# Mutating a minibinder against a Nitrospirota HEPN domain protein

The target is a HEPN domain-containing protein from Nitrospirota, and the sequence used may be just one domain of it. All structures and binding changes described here are computational predictions, not experimental observations.

Target sequence: MKERLMQARESMEEAKLLHKEKVGNKLVLAKLYHAMIYCLFALFRIKEIGHLTHADIIERFEKEYVMPGFFDASILKVLRHVYDLTHECDCEHMPVPADDDIRLTMQTAEEFITQTENCFKKM

Starting design: MSKREKFEKYIEKLEKVAKLLEEPTKENRKEVIKILKEIKNLAGNDEDGSKVLEQIFIYELLSGEKDKQAEIAKELVEKLKEYLKKLP

Structure prediction before any mutation:
Amino acid sequence: MKERLMQARESMEEAKLLHKEKVGNKLVLAKLYHAMIYCLFALFRIKEIGHLTHADIIERFEKEYVMPGFFDASILKVLRHVYDLTHECDCEHMPVPADDDIRLTMQTAEEFITQTENCFKKM
Amino acid sequence: MSKREKFEKYIEKLEKVAKLLEEPTKENRKEVIKILKEIKNLAGNDEDGSKVLEQIFIYELLSGEKDKQAEIAKELVEKLKEYLKKLP
């Protein structure tokens, strides 16, 4: 669990560096998505994904954390949007995220990591 | 610089990326980002260079697991080498 949170923070740091260096918003988005997925791996204590898909884990997150009110629905909304963008079959036609979308996603991923870390501090 | 010469440089840089990702330490991952910036600068506003960066993004970073990123980078290098053979 601690390792998954370290991976989330690492992906977040890389996203920030890629954004600062203006390498490209698609690449920034991918790193932000990975940071959020690592948060889910921490919440569900996943050491190996096995047969689970990202869609399965996101659905569990909705049912177990968002619907009961432990996490804000806005986090799930952003996560699903990024999932949809990154899992389309035709990557060459994926629209380039606007700067405002990147800023919102960065803010959301930072909040997601913080709230996930707080879940483990209460223990 | 000719289109062929640019793509030869893209391939050279991506081969370095693939090698670094075989041992994806924090330092090696930072070096990968530096190389990606070099590719962006080389591409400028070139449509073909922008597509190379998008292919890197899609193949390498959508896997979600560090241990697969080197293999994905190597597959992209081979794809670009095949594309280079089609250039005049």

The starting design is an 88-residue minibinder that rests mainly on its second and third helices. On helix 2, Ile33 lies against target Glu14, Leu17 and Leu18, while the binder's Lys26, Arg29 and Lys37 form salt bridges with target Glu13, Glu14 and Glu21, respectively.

On helix 3, Phe57 sits among target Lys26, Leu27, Ala30 and Met94, with the binder's Glu54 pairing with target Lys26 and its Ile58 touching target Cys91. Further along, the backbone of binder Gly64 hydrogen-bonds to target Tyr38, and binder Lys66 pairs with target Glu10.

Each step mutates the parent, meaning the best design so far, and is compared with it.

## 1. Histidine in place of Phe57

With histidine in place of Phe57, the binder is predicted to bind more weakly. The parent's phenyl ring lies in a largely nonpolar patch formed by target Leu27, Ala30, Met94 and the side chain of target Lys26. The variant has no reliable placement, so its contacts are unknown, but a smaller, more polar ring probably suits this patch less well. Phe57 stays.

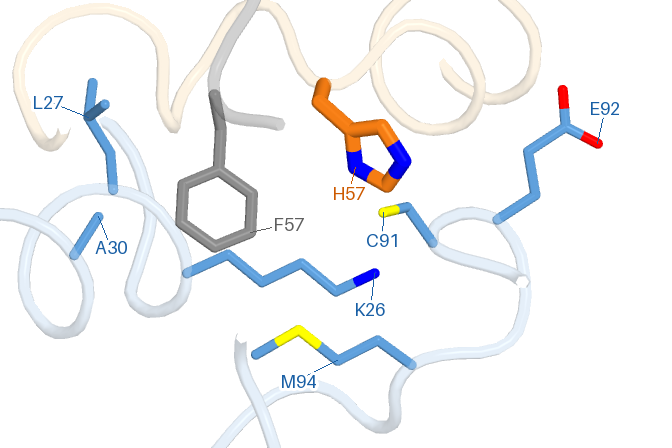
Histidine (orange) in place of Phe57 (gray), laid onto the parent's pose, with target residues including Lys26, Leu27, Ala30 and Met94 in blue. Only one of the repeated predictions is pictured each time, with dashes for its possible hydrogen bonds; a bond that most other predictions lack is treated as absent in the text.

## 2. Glutamine in place of Phe57

Glutamine in place of Phe57 scores below the parent. Again the complex cannot be modelled with confidence. A flexible amide needs hydrogen-bond partners and is presumably a poor substitute for a broad hydrophobic ring against target Ala30 and Met94. The mutation is dropped.

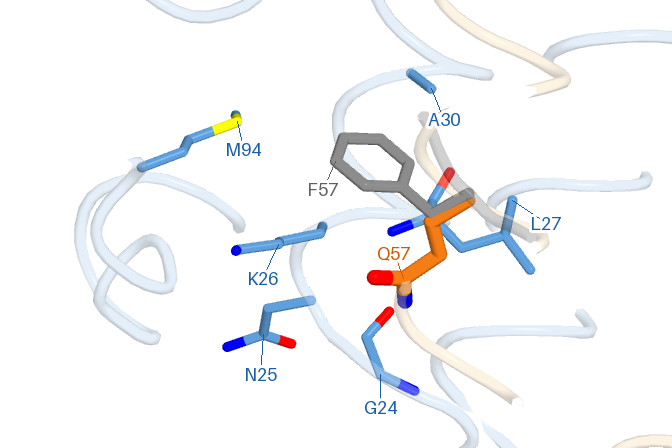
Glutamine in place of Phe57, near target Lys26, Leu27, Ala30 and Met94.

## 3. Phenylalanine in place of Gln55 and Tyr59

With phenylalanine in place of both Gln55 and Tyr59 on helix 3, computed binding goes down. In the parent, Gln55 only grazes target Glu92, and binder Tyr59 has no consistent contact with the target. The variant's position is uncertain, so the contacts neither explain the loss nor separate the two mutations. Neither is kept.

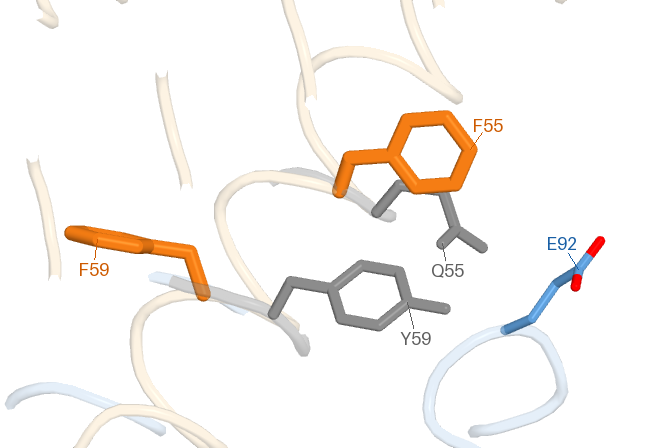
Phenylalanine in place of Gln55 and Tyr59, with target Glu92.

## 4. Isoleucine in place of Lys37

The design with isoleucine in place of Lys37, on helix 2, is predicted to bind far more tightly. The lysine lies against target Glu21 and forms a salt bridge with it. Isoleucine gives up the charge pair, still touches that glutamate and also reaches target Leu17. A likely reading is that covering the leucine is worth more than a salt bridge that must compete with water.

The surrounding interface adjusts. Binder Lys40, Ile58 and Glu60 gain contact with target Val23, Glu92 and Leu27, respectively. Binder Lys26 loses its salt bridge to target Glu13, and binder Arg29 and Phe57 no longer rest against target Glu14 and Leu27. The Ile37 design becomes the parent.

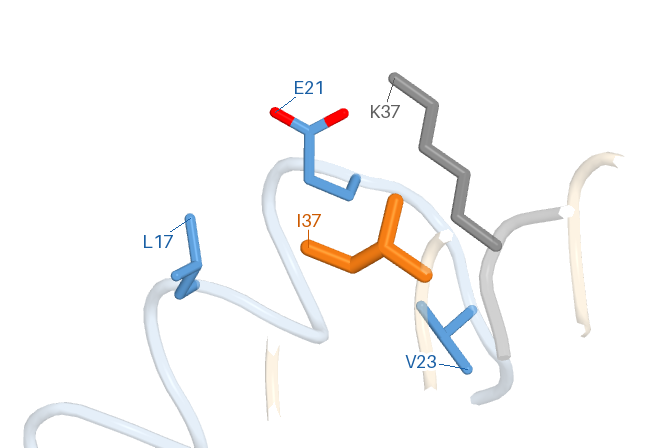
Isoleucine in place of Lys37, beside target Leu17, Glu21 and Val23.

## 5. Glycine in place of Phe57

Glycine in place of Phe57 is predicted to be strongly deleterious. It removes the entire side chain that meets target Lys26, Ala30 and Met94, and no dependable arrangement of the complex emerges. The lost packing is a plausible cause, and glycine may also loosen helix 3. The parent is unchanged.

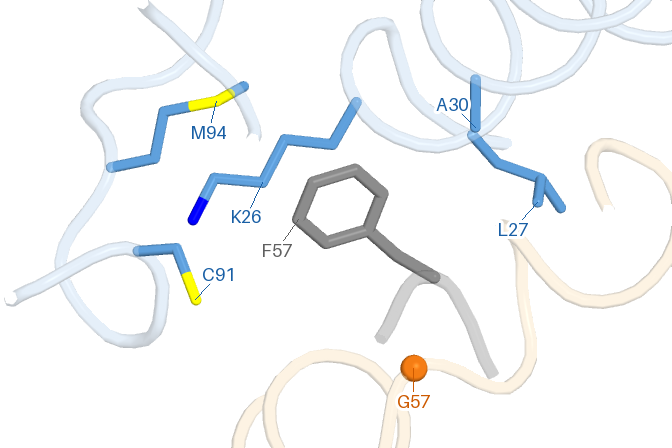
Glycine in place of Phe57, laid onto the parent's pose, with target Lys26, Leu27, Ala30, Cys91 and Met94.

## 6. Glutamine in place of Arg29, arginine in place of Glu60

Combining glutamine in place of Arg29 with arginine in place of Glu60 sends computed binding down sharply. In this parent, Arg29 on helix 2 forms salt bridges with target Glu10 and Glu14, though it lies near the like charge of target Lys31. Glu60 on helix 3 touches target Leu27, pairs with target Lys31 and hydrogen-bonds to target His34.

Neither new side chain holds a consistent contact, and the binder shifts. Its Phe57 leaves target Lys26 and Met94, its Ile58 leaves target Glu92, and its Lys26 picks up target Glu10. Reversing a charge beside target Lys31 could be costly, but the two mutations cannot be judged separately. Both are discarded.

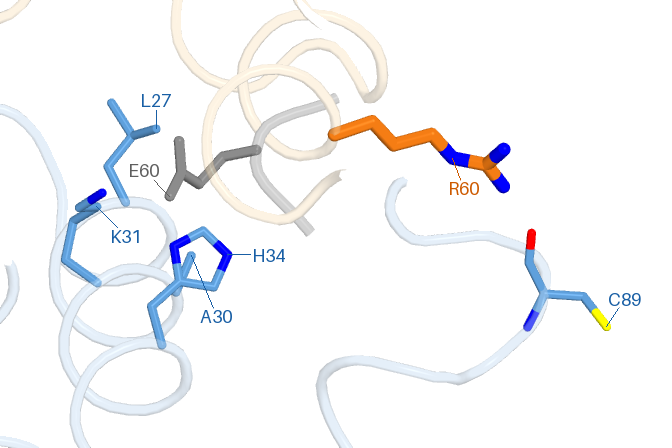
Arginine in place of Glu60, with target Leu27, Ala30, Lys31 and His34.

## 7. Histidine in place of Ile37, aspartate in place of Glu60

A variant with histidine in place of Ile37 and aspartate in place of Glu60 comes out far behind in the prediction. How it sits on the target is unresolved. Histidine brings polarity to the site by target Leu17 and Glu21, while aspartate keeps the negative charge but has less reach toward target Lys31 and His34. Either or both may be responsible, and the parent stands.

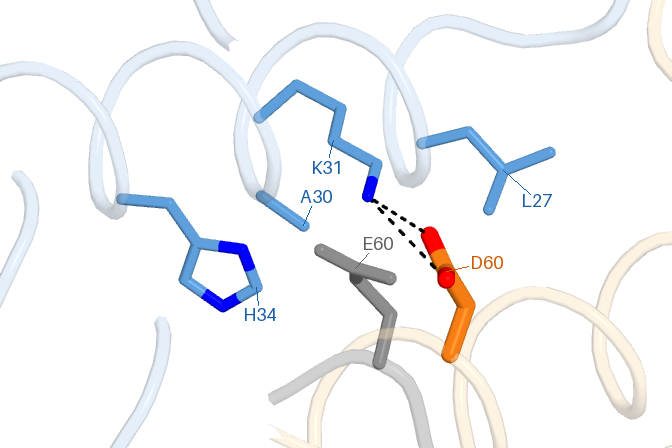
Aspartate in place of Glu60, with target Leu27, Ala30, Lys31 and His34.

## 8. Glutamate in place of Phe57

Glutamate in place of Phe57 scores far below the parent. A carboxylate could in principle pair with target Lys26, but there is no trustworthy structure to support that. More likely, a charge is poorly tolerated beside target Ala30 and Met94, where the ring supplies nonpolar contact. Phe57 is retained.

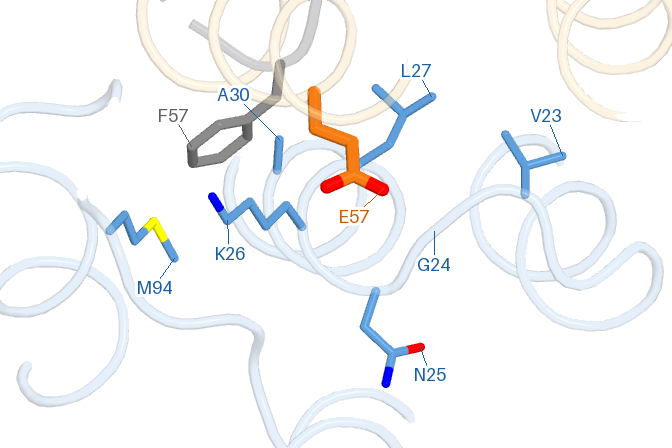
Glutamate in place of Phe57, among target residues including Lys26, Leu27, Ala30 and Met94.

## 9. Tyrosine in place of Leu36, isoleucine in place of Leu61

With tyrosine in place of Leu36 and isoleucine in place of Leu61, computed binding goes up. On helix 2, Leu36 only brushes target Leu18, Val23 and Leu27, whereas the larger tyrosine settles against both leucines. On helix 3, Ile61 meets target Ala30 and Thr86, just as Leu61 does. Binder Glu60 loses its packing against target Lys31 and His34, along with its hydrogen bond to the latter.

The contacts suggest that the ring fills a loosely packed hydrophobic spot, although this step alone cannot assign the credit. Both mutations pass into the new parent.

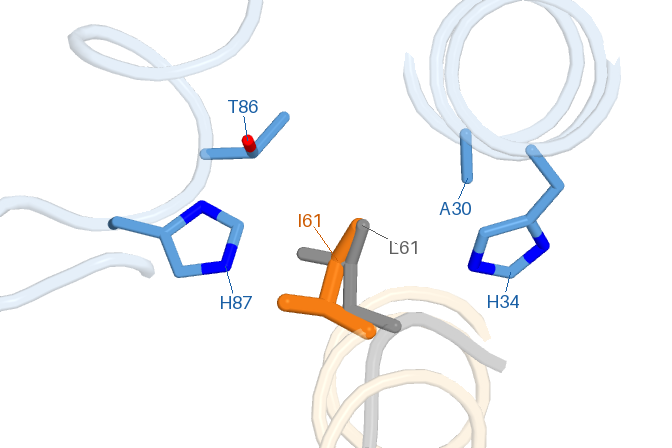
Isoleucine in place of Leu61, near target Ala30, His34, Thr86 and His87.

## 10. Tyrosine in place of Ile33

Given tyrosine in place of Ile33, the binder is predicted to bind much more weakly. The isoleucine on helix 2 fits against target Glu14, Leu17 and Leu18. Tyrosine loses target Leu17 and extends to target Lys31, making a hydrogen bond there. Elsewhere, binder Tyr36 loses target Leu18, binder Glu65 loses a hydrogen bond to target His87, and binder Phe57 gains target Cys91. The bulky ring appears to disturb a close fit by more than its hydrogen bond repays, and Ile33 stays.

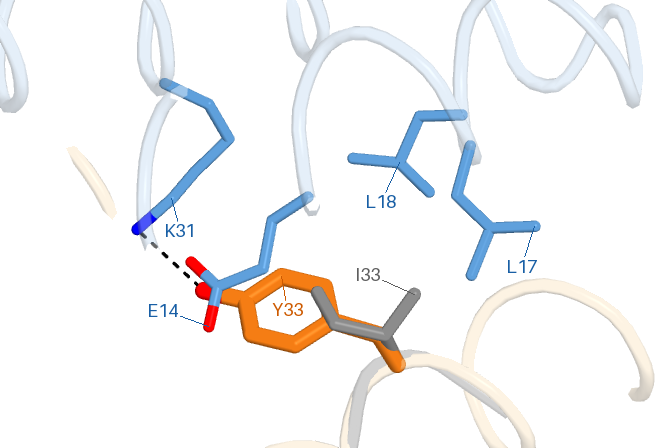
Tyrosine in place of Ile33, with target Glu14, Leu17, Leu18 and Lys31.

## 11. Tyrosine in place of Lys40

Tyrosine in place of Lys40, on helix 2, comes out behind in the prediction. It keeps the lysine's contact with target Val23 and adds packing against target Lys22 and a hydrogen bond to that residue's backbone. However, binder Tyr36, Ile37 and Glu54 lose their packing against target Leu18, Leu17 and Lys26, respectively. The gain on this target loop seems to come at the expense of the fit along the helices. The parent keeps Lys40.

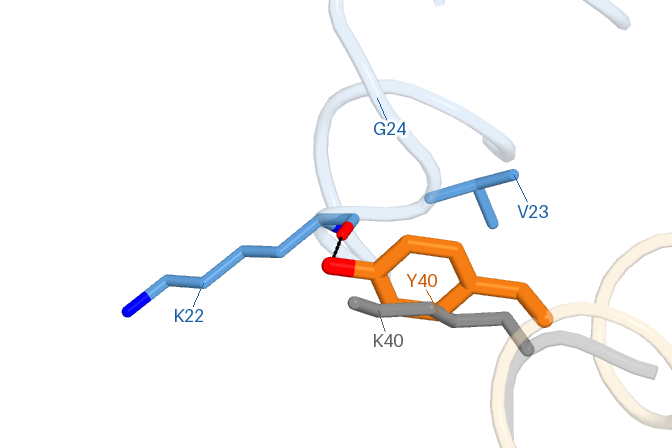
Tyrosine in place of Lys40, beside target Lys22, Val23 and Gly24.

## 12. Leucine in place of Ile33

Leucine in place of Ile33 is predicted to be deleterious. Both side chains touch target Glu14, Leu17 and Leu18, so the contacts do not account for the difference. Isoleucine's branching may simply match this surface better. The mutation is not carried forward.

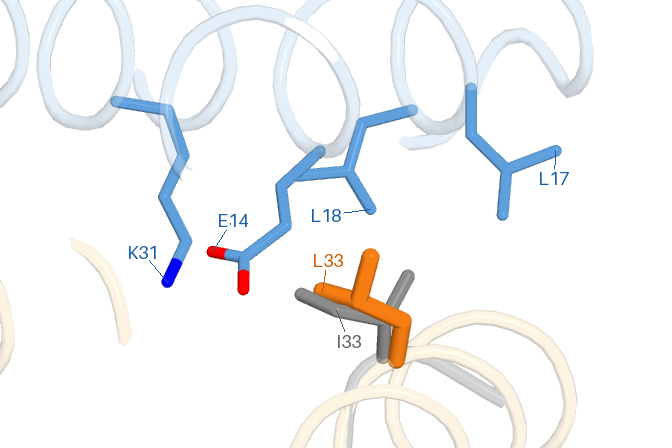
Leucine in place of Ile33, with target Glu14, Leu17, Leu18 and Lys31.

## 13. Asparagine in place of Arg29

Asparagine in place of Arg29 scores above the parent. In the current parent, the arginine no longer has its earlier salt bridges and only skims target Glu14. Asparagine lies against target Glu10 and hydrogen-bonds to it, so a short polar side chain may serve better here than a long, mostly idle one.

Contacts also change at the end of helix 3. Binder Ile61 gains target Tyr33, and the backbones of binder Ile61 and Gly64 hydrogen-bond to target His34 and Tyr38, respectively. Binder Glu65 lets go of target His54 and His87. Asn29 joins the parent.

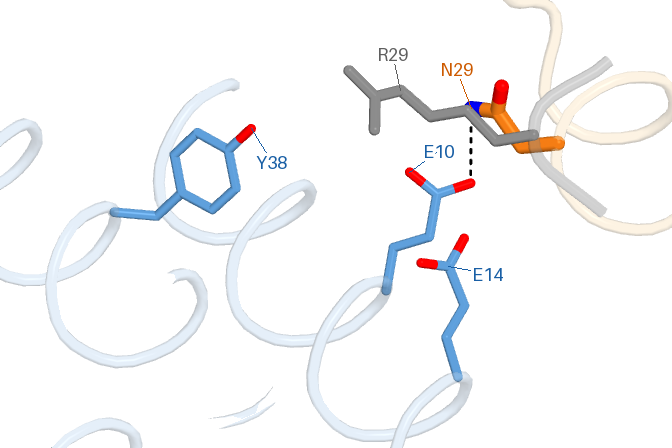
Asparagine in place of Arg29, with target Glu10, Glu14 and Tyr38.

## 14. Aspartate in place of Glu60, threonine in place of Ile61

With aspartate in place of Glu60 and threonine in place of Ile61, computed binding goes down. Aspartate keeps the contact with target Leu27 and the salt bridge to target Lys31. Threonine still touches target Thr86 but loses target Ala30 and Tyr33. The backbone hydrogen bonds from both positions to target His34 disappear, as does the one from binder Gly64 to target Tyr38. The smaller side chains probably seat this end of the helix less well, though their effects are not separated. Neither is adopted.

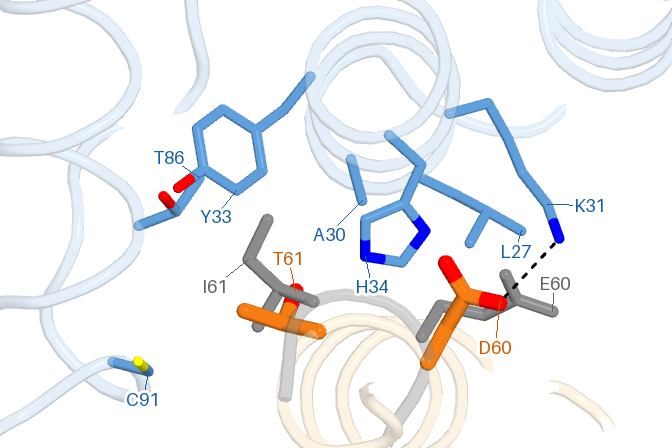
Aspartate in place of Glu60 and threonine in place of Ile61, with target Leu27, Ala30, Lys31, Tyr33, His34 and Thr86.

## 15. Leucine in place of Ile61

Leucine in place of Ile61, a return to the starting residue, is predicted to be roughly neutral. It loses target Tyr33 but retains target Ala30 and Thr86 and the backbone hydrogen bond to target His34. The two isomers appear interchangeable here, which points to Tyr36 as the likelier source of the gain in step 9. The parent keeps Ile61.

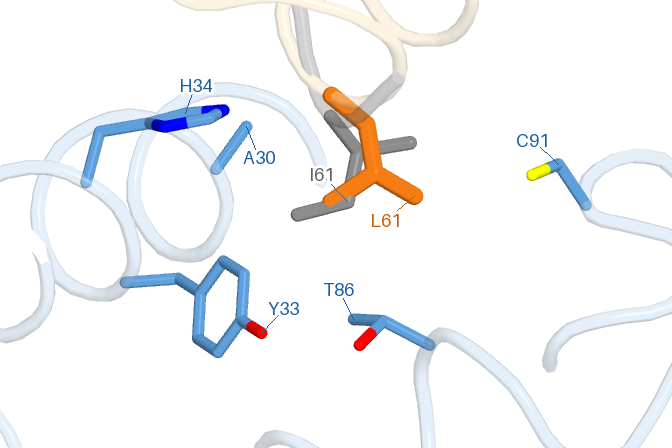
Leucine in place of Ile61, near target Ala30, Tyr33, His34 and Thr86.

## 16. Tyrosine in place of Phe57

Tyrosine in place of Phe57 leaves computed binding about level. The new ring meets the same target residues, Lys26, Ala30 and Met94, although binder Ile58 loses target Glu92. Set beside the other substitutions at this position, the result suggests that the six-membered aromatic ring matters and that an added hydroxyl is tolerated. Phe57 remains.

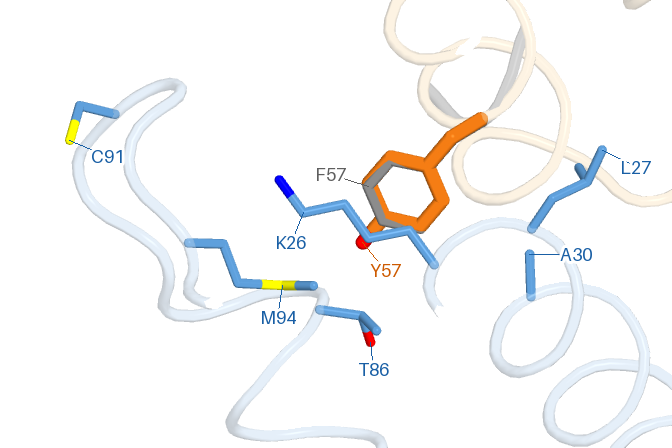
Tyrosine in place of Phe57, among target residues including Lys26, Leu27, Ala30 and Met94.

## The final design

The best design is the one from step 13, with asparagine in place of Arg29, tyrosine in place of Leu36, isoleucine in place of Lys37 and isoleucine in place of Leu61. It is predicted to bind far more tightly than the starting design, and its interface is modelled with confidence.

Final sequence: MSKREKFEKYIEKLEKVAKLLEEPTKENNKEVIKIYIEIKNLAGNDEDGSKVLEQIFIYEILSGEKDKQAEIAKELVEKLKEYLKKLP

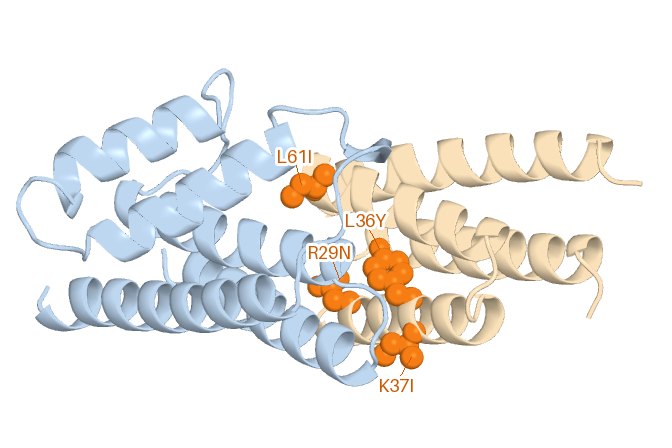
The final complex, with the target in pale blue, the binder in pale orange and the side chains that differ from the start as orange spheres.

## What this target wants from a binder

The predictions favor hydrophobic packing from two binder helices. On helix 2, that means isoleucine at 33 against target Leu17 and Leu18, isoleucine at 37 against target Leu17, Glu21 and Val23, and probably tyrosine at 36 across target Leu18 and Leu27. On helix 3, it means phenylalanine or tyrosine at 57 against target Lys26, Ala30 and Met94, and isoleucine or leucine at 61 against target Ala30 and Thr86.

Around that core, the predictions favor asparagine at binder position 29, facing target Glu10. The best design also keeps its Glu54 and Glu60 paired with target Lys26 and Lys31, although the first is never mutated and the second only alongside other positions.

They disfavor histidine, glutamine, glutamate or glycine at binder position 57, tyrosine or even leucine at 33, and tyrosine at 40. On this surface, a hydrogen bond or salt bridge is not expected to pay off when it costs packing against target Leu17 or Leu18.